# Shaping a nanobody against a bacterial DUF86 protein

Our target is a bacterial protein containing a DUF86 domain. The site we are looking at is mostly helical, with hydrophobic side chains set among polar and charged ones and a few loop residues alongside.

Here is the target: MSSKPRKWKFRLRHVLEAIDRIEAYTSGLTVDQMAADRQRLDAVVWNLTVIGEAVRHIPDTVVSSYPEVPWSQMRGIRNRIVHEYDRLDTDIIWNVVQNELPPLIPVLQRILLEAAE

And here is our starting nanobody: EVQLLESGGGLVQAGDSLRLSCAASGRTSSIYLMGWFRQAPGKEREFVAAISSFSGSTYYADSVKGRFTISRDNAKNTVYLQMNSLKPEDTAIYYCAASDKLLGPQPMRESDVDYWGQGTQVTVSS

This is the structural model for those sequences.
């Protein structure tokens, strides 16, 4: 039993905050509108990097306790978006934003609640 | 390197059910998508179903929607295809497929597949 706040919970909150920012940056757009805005794309990609970095700091004990979470895929998410010659694959980014990130939210929120002291 | 091993194929009657399994081994942490294709004799291999290892989202070919269900057990790196209400036209070799790419356009295309299983025969007699 820890007498101090667990640092890995802050890492999960960082993941959730990054997902929320990505949603805010892309809400109400079409894929073409997102693709035309390089500054917005860079901000989305940065937040995907934040997700990967935050997950790198999650202890192995937490990782093994929640095998339903795609930890290694989350660590590598940015690298799967960068295509040949450092091009951003906007269709893959759009699919990640629309379909892959939102289902993680309730799973991660539940983990934070279960680990509450 | 990822290896995929299918099981559960066989001979059944029209209207029966079958469950296919695909166990992944090796460097499975890079796998973002797993699914099933099938190939009937003399035909091109076609997409059946896929499930994201990232989100758990599922995708089905129109010909199997409502009859087939794909599911996963991440702890075992195993994907299942529950096939209900089988028809003679479902007769094919079923191939497990895996991709180390995030989801692109759906349904999954053959060009998106990085790893194939050896296939398991499903035969549905009338």
């Amino acid at each position: 039993m820890s007498s101090k706040p667990r640092k890995w919970k802050f890492r999960l909150r960082h993941v959730l905050e990054a997902i929320d920012r990505i949603e805010a940056y892309t809400s109400g757009l079409t894929v073409d509108q997102m693709a035309a805005d390089r500054q917005r794309l860079d901000a989305v990609v940065w937040n995907l990097t934040v997700i990967g970095e935050a997950v790198r700091h999650i202890p192995d004990t937490v990782v093994s306790s929640y095998p339903e979470v795609p930890w290694s895929q989350m660590r590598g998410i940015r690298n799967r978006i960068v295509h040949e010659y450092d091009r951003l694959d906007t269709d893959i980014i759009w699919n990640v934003v629309q379909n892959e990130l939102p289902p993680l939210i309730p799973v991660l929120q539940r983990i934070l609640l279960e680990a509450a002291e | 390197e990822v290896q995929l091993l299918e099981s559960g194929g066989g001979l059944v009657q029209a209207g029966d059910s079958l469950r296919l399994s695909c166990a992944a081994s090796g460097r499975t942490s890079s796998i973002y998508l797993m699914g099933w294709f099938r190939q009937a004799p003399g035909k091109e291999r076609e997409f059946v179903a896929a499930i994201s290892s990232f989100s758990g989202s599922t995708y089905y070919a129109d010909s199997v929607k409502g009859r087939f269900t794909i599911s996963r057990d991440n702890a075992k790196n195993t994907v299942y295809l529950q096939m209900n209400s089988l028809k003679p036209e479902d007769t094919a070799i079923y191939y497990c497929a895996a991709s180390d790419k995030l989801l692109g356009p759906q349904p999954m295309r053959e060009s998106d597949v990085d790893y194939w299983g050896q296939g398991t025969q499903v035969t549905v007699s009338s």

We number each chain sequentially, without an antibody numbering scheme. Every complex we discuss is a model, so every binding outcome is a prediction rather than a measurement.

At the outset, the binder's CDR1 meets target Q73 and R80. CDR2 reaches target E100 and the hydrophobic residues nearby, while CDR3 touches target R80, I92, N95 and V96. Each round makes swaps in the binder and compares the result with the template, the best design so far.

## Round 1: S53K+F54V+Y59D

The calculation strongly disfavors S53K+F54V+Y59D, and we keep the starting template. Binder F54 nestles among target P70, Q73, M74, I77, E100, L101 and L104, whereas S53 and Y59 only graze the surface. The variant finds no reliable pose. Valine may be too small to replace the ring, but we cannot separate that from the added charges.

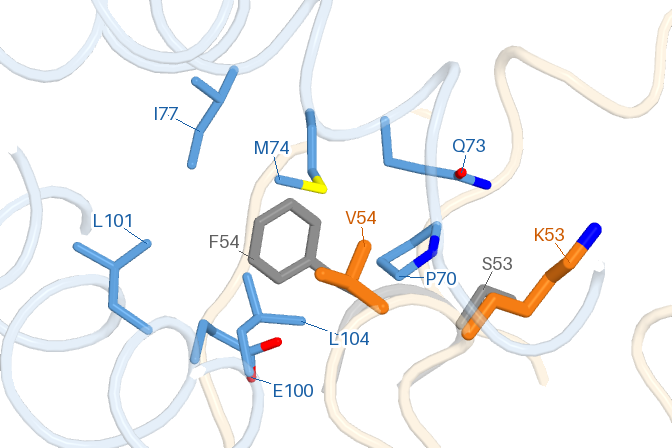
F54V and S53K are overlaid on the template's pose near target P70, Q73, M74 and I77, with old side chains gray, new ones orange and target residues blue. The close-ups each come from a single predicted structure, whose polar contacts are dashed; the text goes by what most predictions agree on, which may be fewer bonds.

## Round 2: S29H

S29H ranks about level with the template, which stays. Serine and histidine both just brush target S72 and Q73, so the ring seems to add nothing useful.

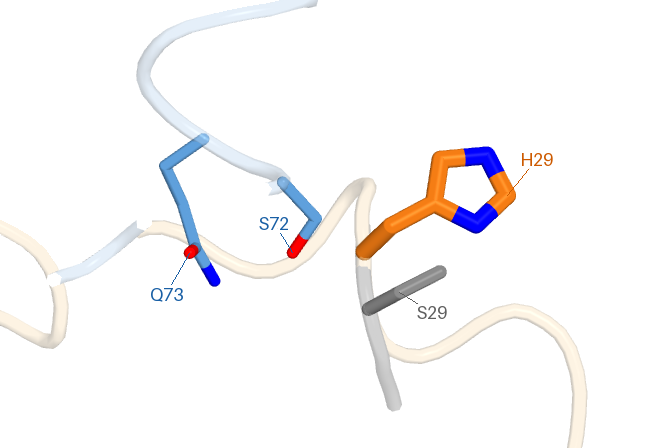
S29H sits beside target S72 and Q73.

## Round 3: S53E

S53E ranks higher and becomes our template. Like the serine before it, the glutamate has only a glancing contact with target P70 and Q73, so the contacts leave this gain unexplained.

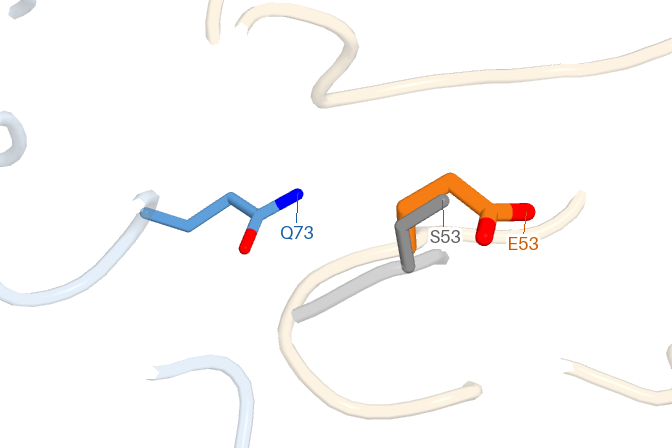
S53E appears next to target Q73.

## Round 4: S55A+L103F+G104D

With S55A+L103F+G104D, the design ranks far lower, so we discard it. No dependable pose emerges. In the template, binder S55 hydrogen-bonds to target E100 through both backbone and side chain, and alanine lacks the hydroxyl. Binder L103 makes a backbone bond to target N95, and G104 lies near target D91, which could repel an aspartate. Any of these swaps may contribute.

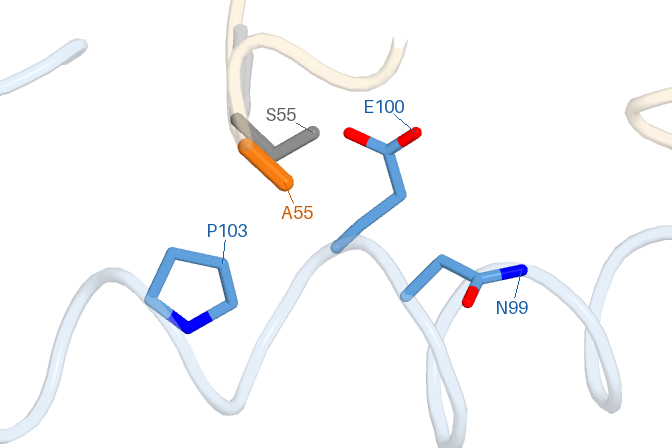
S55A is placed on the template's pose by target N99, E100 and P103.

## Round 5: F54Y+S55T+D100E

F54Y+S55T+D100E is heavily disfavored, and the template stands. These look like conservative swaps, yet the model cannot settle on a complex. All touch working residues: binder F54 in the hydrophobic patch, S55 at target E100, and D100, whose backbone bonds to target R80. Each adds a little bulk, but this round cannot assign blame.

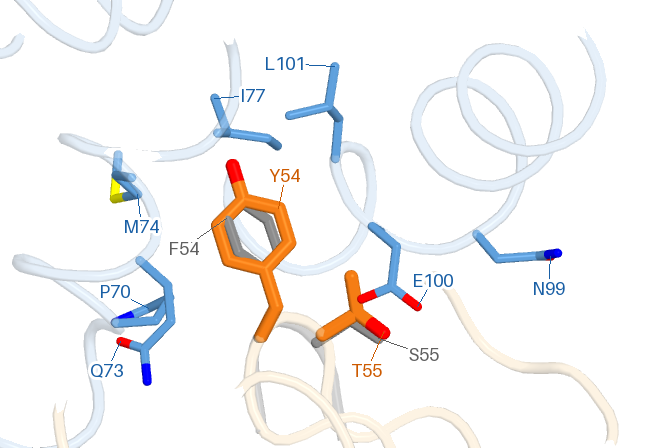
F54Y and S55T are superimposed on the template's pose near target M74, I77, E100 and L101.

## Round 6: F54Y

F54Y alone ranks far lower and is dropped. Adding just a hydroxyl leaves us without a credible pose. The phenylalanine lies against target M74, I77, L101 and L104, so we can infer a snug, greasy pocket with little room or bonding partner for a polar tip. This swap could suffice to explain the previous round.

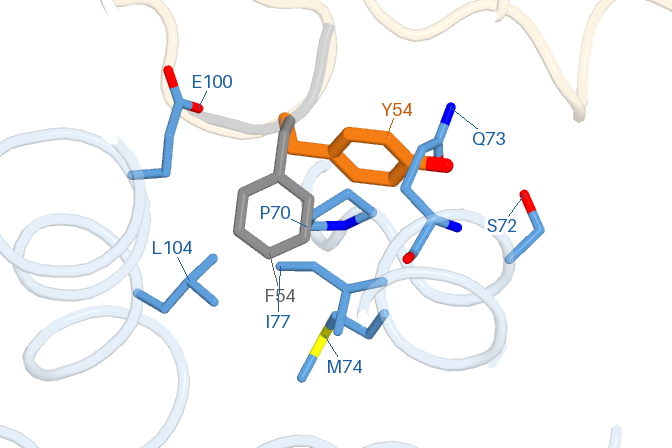
F54Y is overlaid on the template's pose among target P70, M74, I77 and L104.

## Round 7: Y32Q

The calculation weighs heavily against Y32Q, so tyrosine stays. Binder Y32 hydrogen-bonds to the target backbone at Q73 and I77 while resting against Q73 and R80. With glutamine, the pose is uncertain. An amide can form hydrogen bonds too, but probably cannot match tyrosine's reach and flat packing surface.

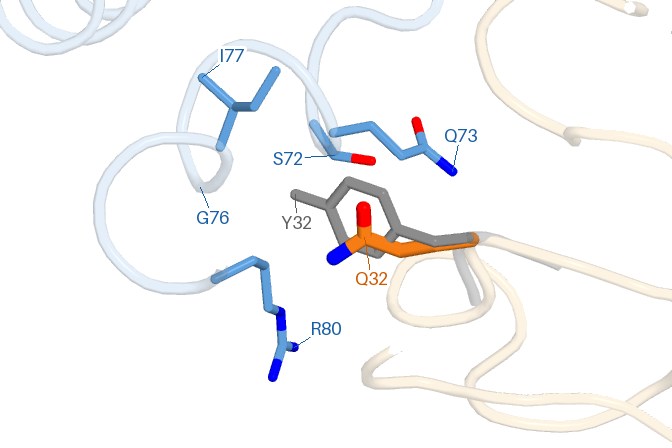
Y32Q is set on the template's pose near target Q73, G76, I77 and R80.

## Round 8: S29F

S29F ranks far below the template, and we leave it behind. Binder S29 only skims target S72 and Q73, yet phenylalanine yields no trustworthy complex. Since histidine is tolerated here, the contacts offer no clear explanation.

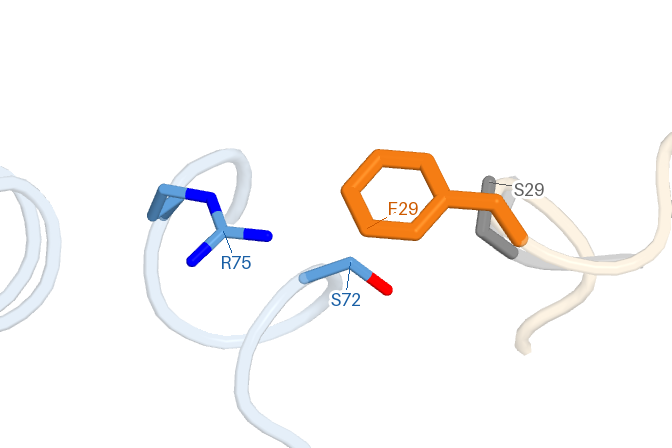
S29F is superimposed on the template's pose beside target S72 and R75.

## Round 9: G104S

G104S ranks lower, and we retain glycine. Both residues make only faint contact with target D91 and N95. Serine may cost the loop some flexibility without earning an interaction in return, though the contacts do not show a cause.

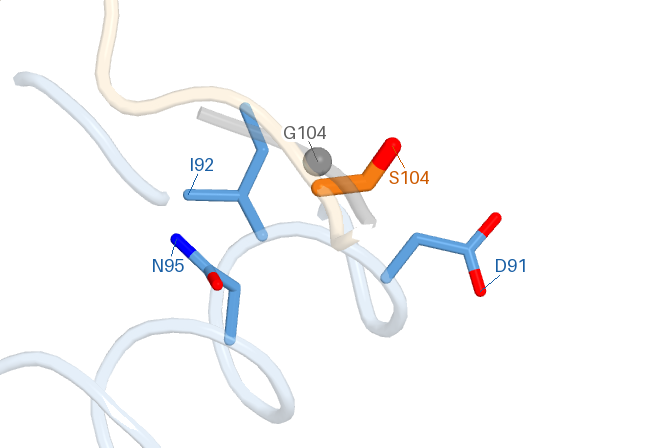
G104S lies near target D91, I92 and N95.

## Round 10: S29P

For S29P, the ranking is essentially unchanged, as is our template. Proline grazes target S72 and Q73 just as serine does, and the loop apparently accepts its stiffer backbone.

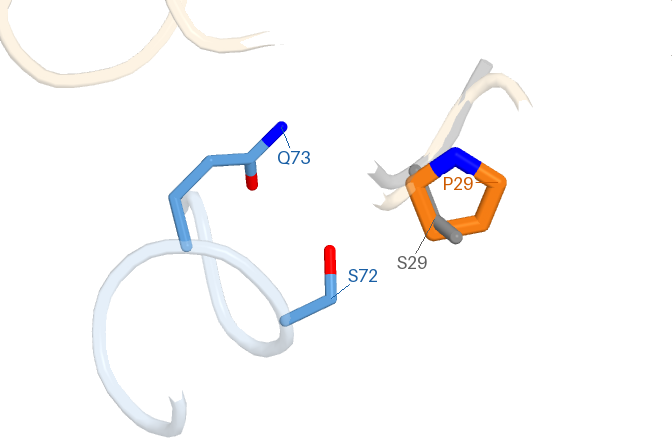
S29P appears alongside target S72 and Q73.

## Round 11: S57N

The calculation favors S57N, and we carry it forward with S53E. Binder S57 hardly reaches target N99, but asparagine hydrogen-bonds to that residue's backbone. The longer polar side chain plausibly closes the gap, adding a bond beside the existing ones to target E100.

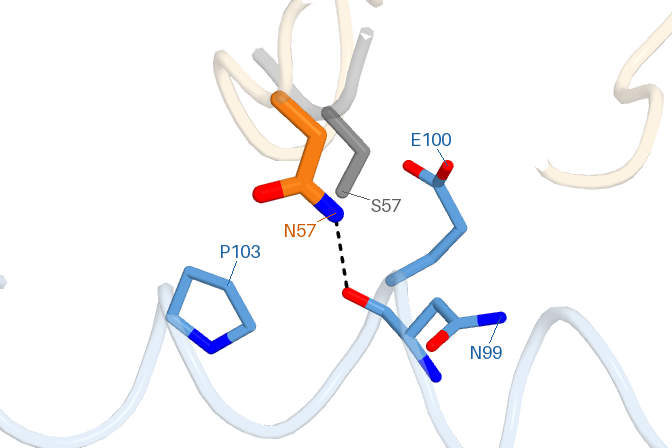
S57N is shown with target N99, E100 and P103.

## Round 12: S30P+G104K+P105K

S30P+G104K+P105K ranks higher, and all three swaps enter the template. Binder position 30, previously without a steady contact, now presses a proline against target S72 and Q73. Binder K104 goes where glycine only brushed target N95, forming a salt bridge with target D89 and lying against I92. Lysine suits that spot, with a greasy stem and a positive tip.

At binder position 105, proline's light touch on target N95 gives way to a lysine with no lasting contact. Elsewhere, binder Y32 gains a bond to the backbone of target G76, and binder L102 loses its packing against target V96. The credit belongs to the swaps as a group.

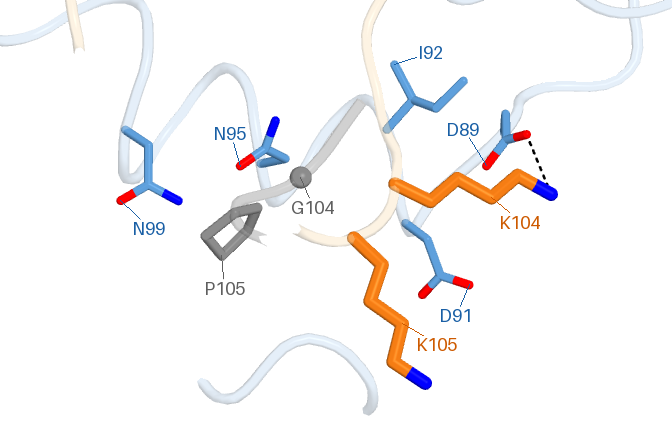
G104K and P105K are drawn with target D89, D91, I92 and N95.

## Round 13: S29H

On this template, S29H ranks about the same, so we do not adopt it. Serine's marginal contact with target R80 disappears, and binder F54 stops packing against target P70. Neither change appears to matter much.

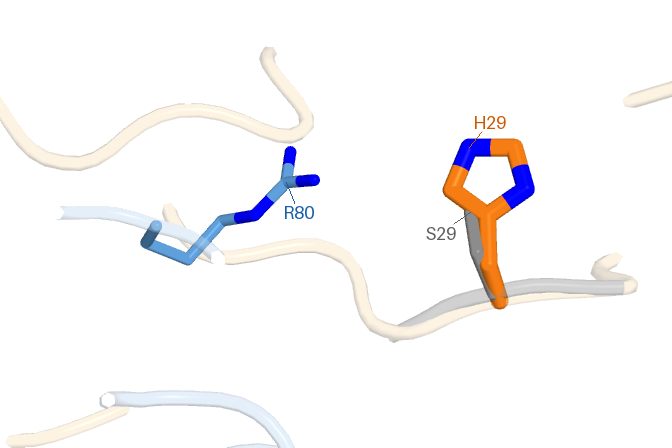
S29H is shown with target R80.

## Round 14: Y32V+S55V+Y59K

Y32V+S55V+Y59K falls far down the ranking and is set aside. No convincing pose remains. The valines remove both the hydroxyl that binder Y32 offers the target backbone and the one S55 offers target E100. Those losses seem likelier causes than replacing Y59, which only skirts target E100, but the effects are entangled.

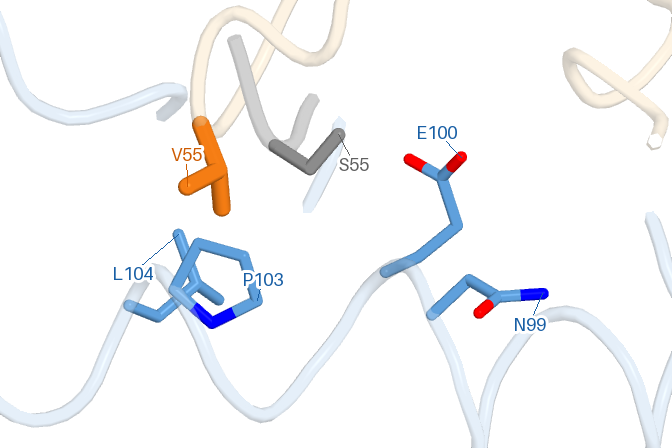
S55V is laid onto the template's pose near target N99, E100, P103 and L104.

## Round 15: Y32F+F54Y+L102I

The calculation sharply disfavors Y32F+F54Y+L102I, and the template holds. Again the pose is unresolved. Binder position 32 loses its hydrogen-bonding hydroxyl, and the side chain at 102, which rests on target I92 and E100, changes shape. But F54Y is already damaging alone, so we learn little about its companions.

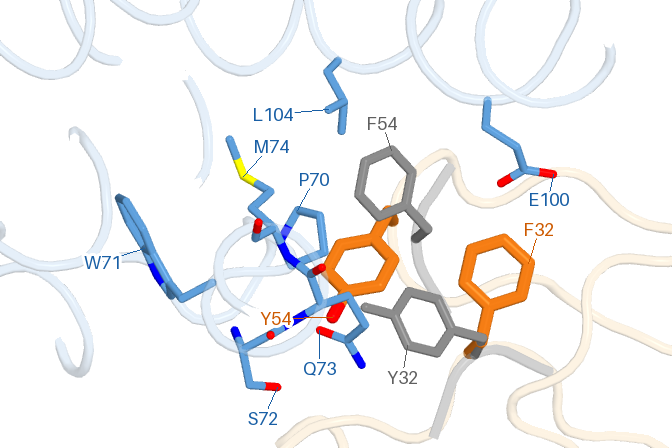
F54Y and Y32F are overlaid on the template's pose by target P70, Q73, M74 and E100.

## Round 16: L103G

L103G ranks much lower, so we keep leucine. Binder L103 bonds to target N95 through its backbone, which glycine could also do, yet no stable placement is found. Perhaps leucine helps shape CDR3, and glycine leaves the loop too loose to present that backbone.

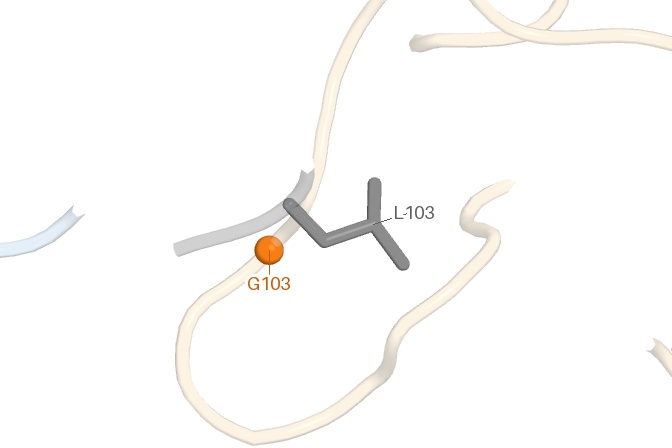
L103G is placed on the template's pose, with no target residue close enough to draw.

## Round 17: S52A

S52A is strongly disfavored by the calculation and is not kept. Binder S52 hydrogen-bonds to target E100, and without its hydroxyl the model gives no reliable complex. That suggests this small polar contact is central to positioning CDR2.

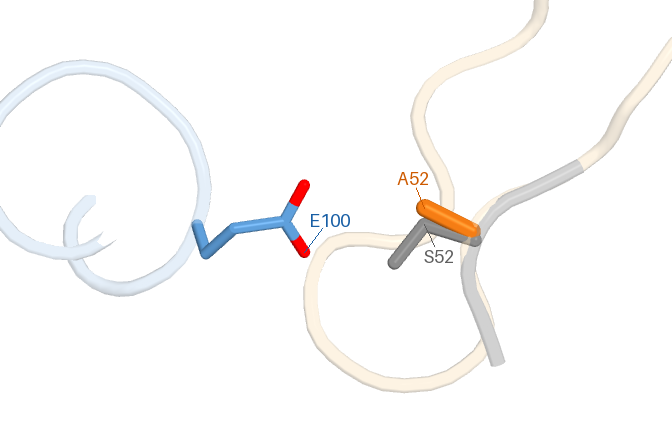
S52A is superimposed on the template's pose next to target E100.

## What this target wants

Our best design comes from round 12 and carries S30P+S53E+S57N+G104K+P105K. It ranks far above the start, with a confidently predicted interface.

Here is its sequence: EVQLLESGGGLVQAGDSLRLSCAASGRTSPIYLMGWFRQAPGKEREFVAAISEFSGNTYYADSVKGRFTISRDNAKNTVYLQMNSLKPEDTAIYYCAASDKLLKKQPMRESDVDYWGQGTQVTVSS

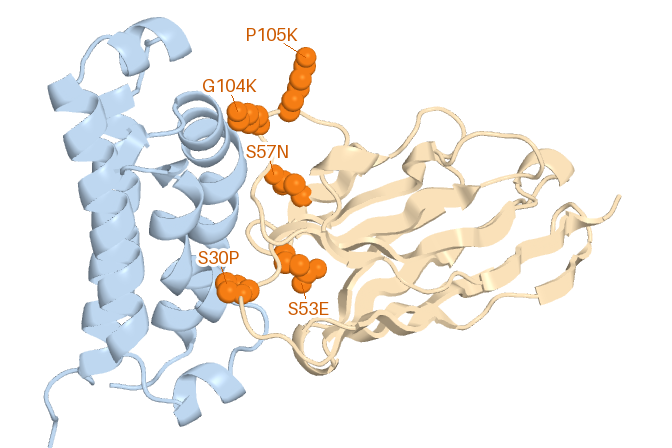
The final complex shows the target in pale blue and the binder in pale orange, with side chains that differ from the start as orange spheres.

The predictions favor a binder with phenylalanine at 54 in the target's hydrophobic patch, and tyrosine at 32 bonding to the target backbone at Q73, G76 and I77. They favor small hydroxyl side chains facing target E100, clearly at binder position 52 and probably at 55. Backbone bonds from binder I31, D100 and L103 reach target Q73, R80 and N95 respectively, while binder L102 covers target I92.

Around that core, the calculation prefers asparagine at 57, reaching the backbone of target N99, and glutamate at 53, for reasons we cannot see. It also favors, as a set, proline at 30 against target S72 and Q73, lysine at 104 paired with target D89, and lysine at 105.

The predictions warn us off tyrosine at binder position 54, glutamine at 32, alanine at 52, glycine at 103 and, less severely, serine at 104. Position 29 accepts histidine or proline but not phenylalanine. Overall, they favor preserving the core's chemistry and adding contacts around its edge.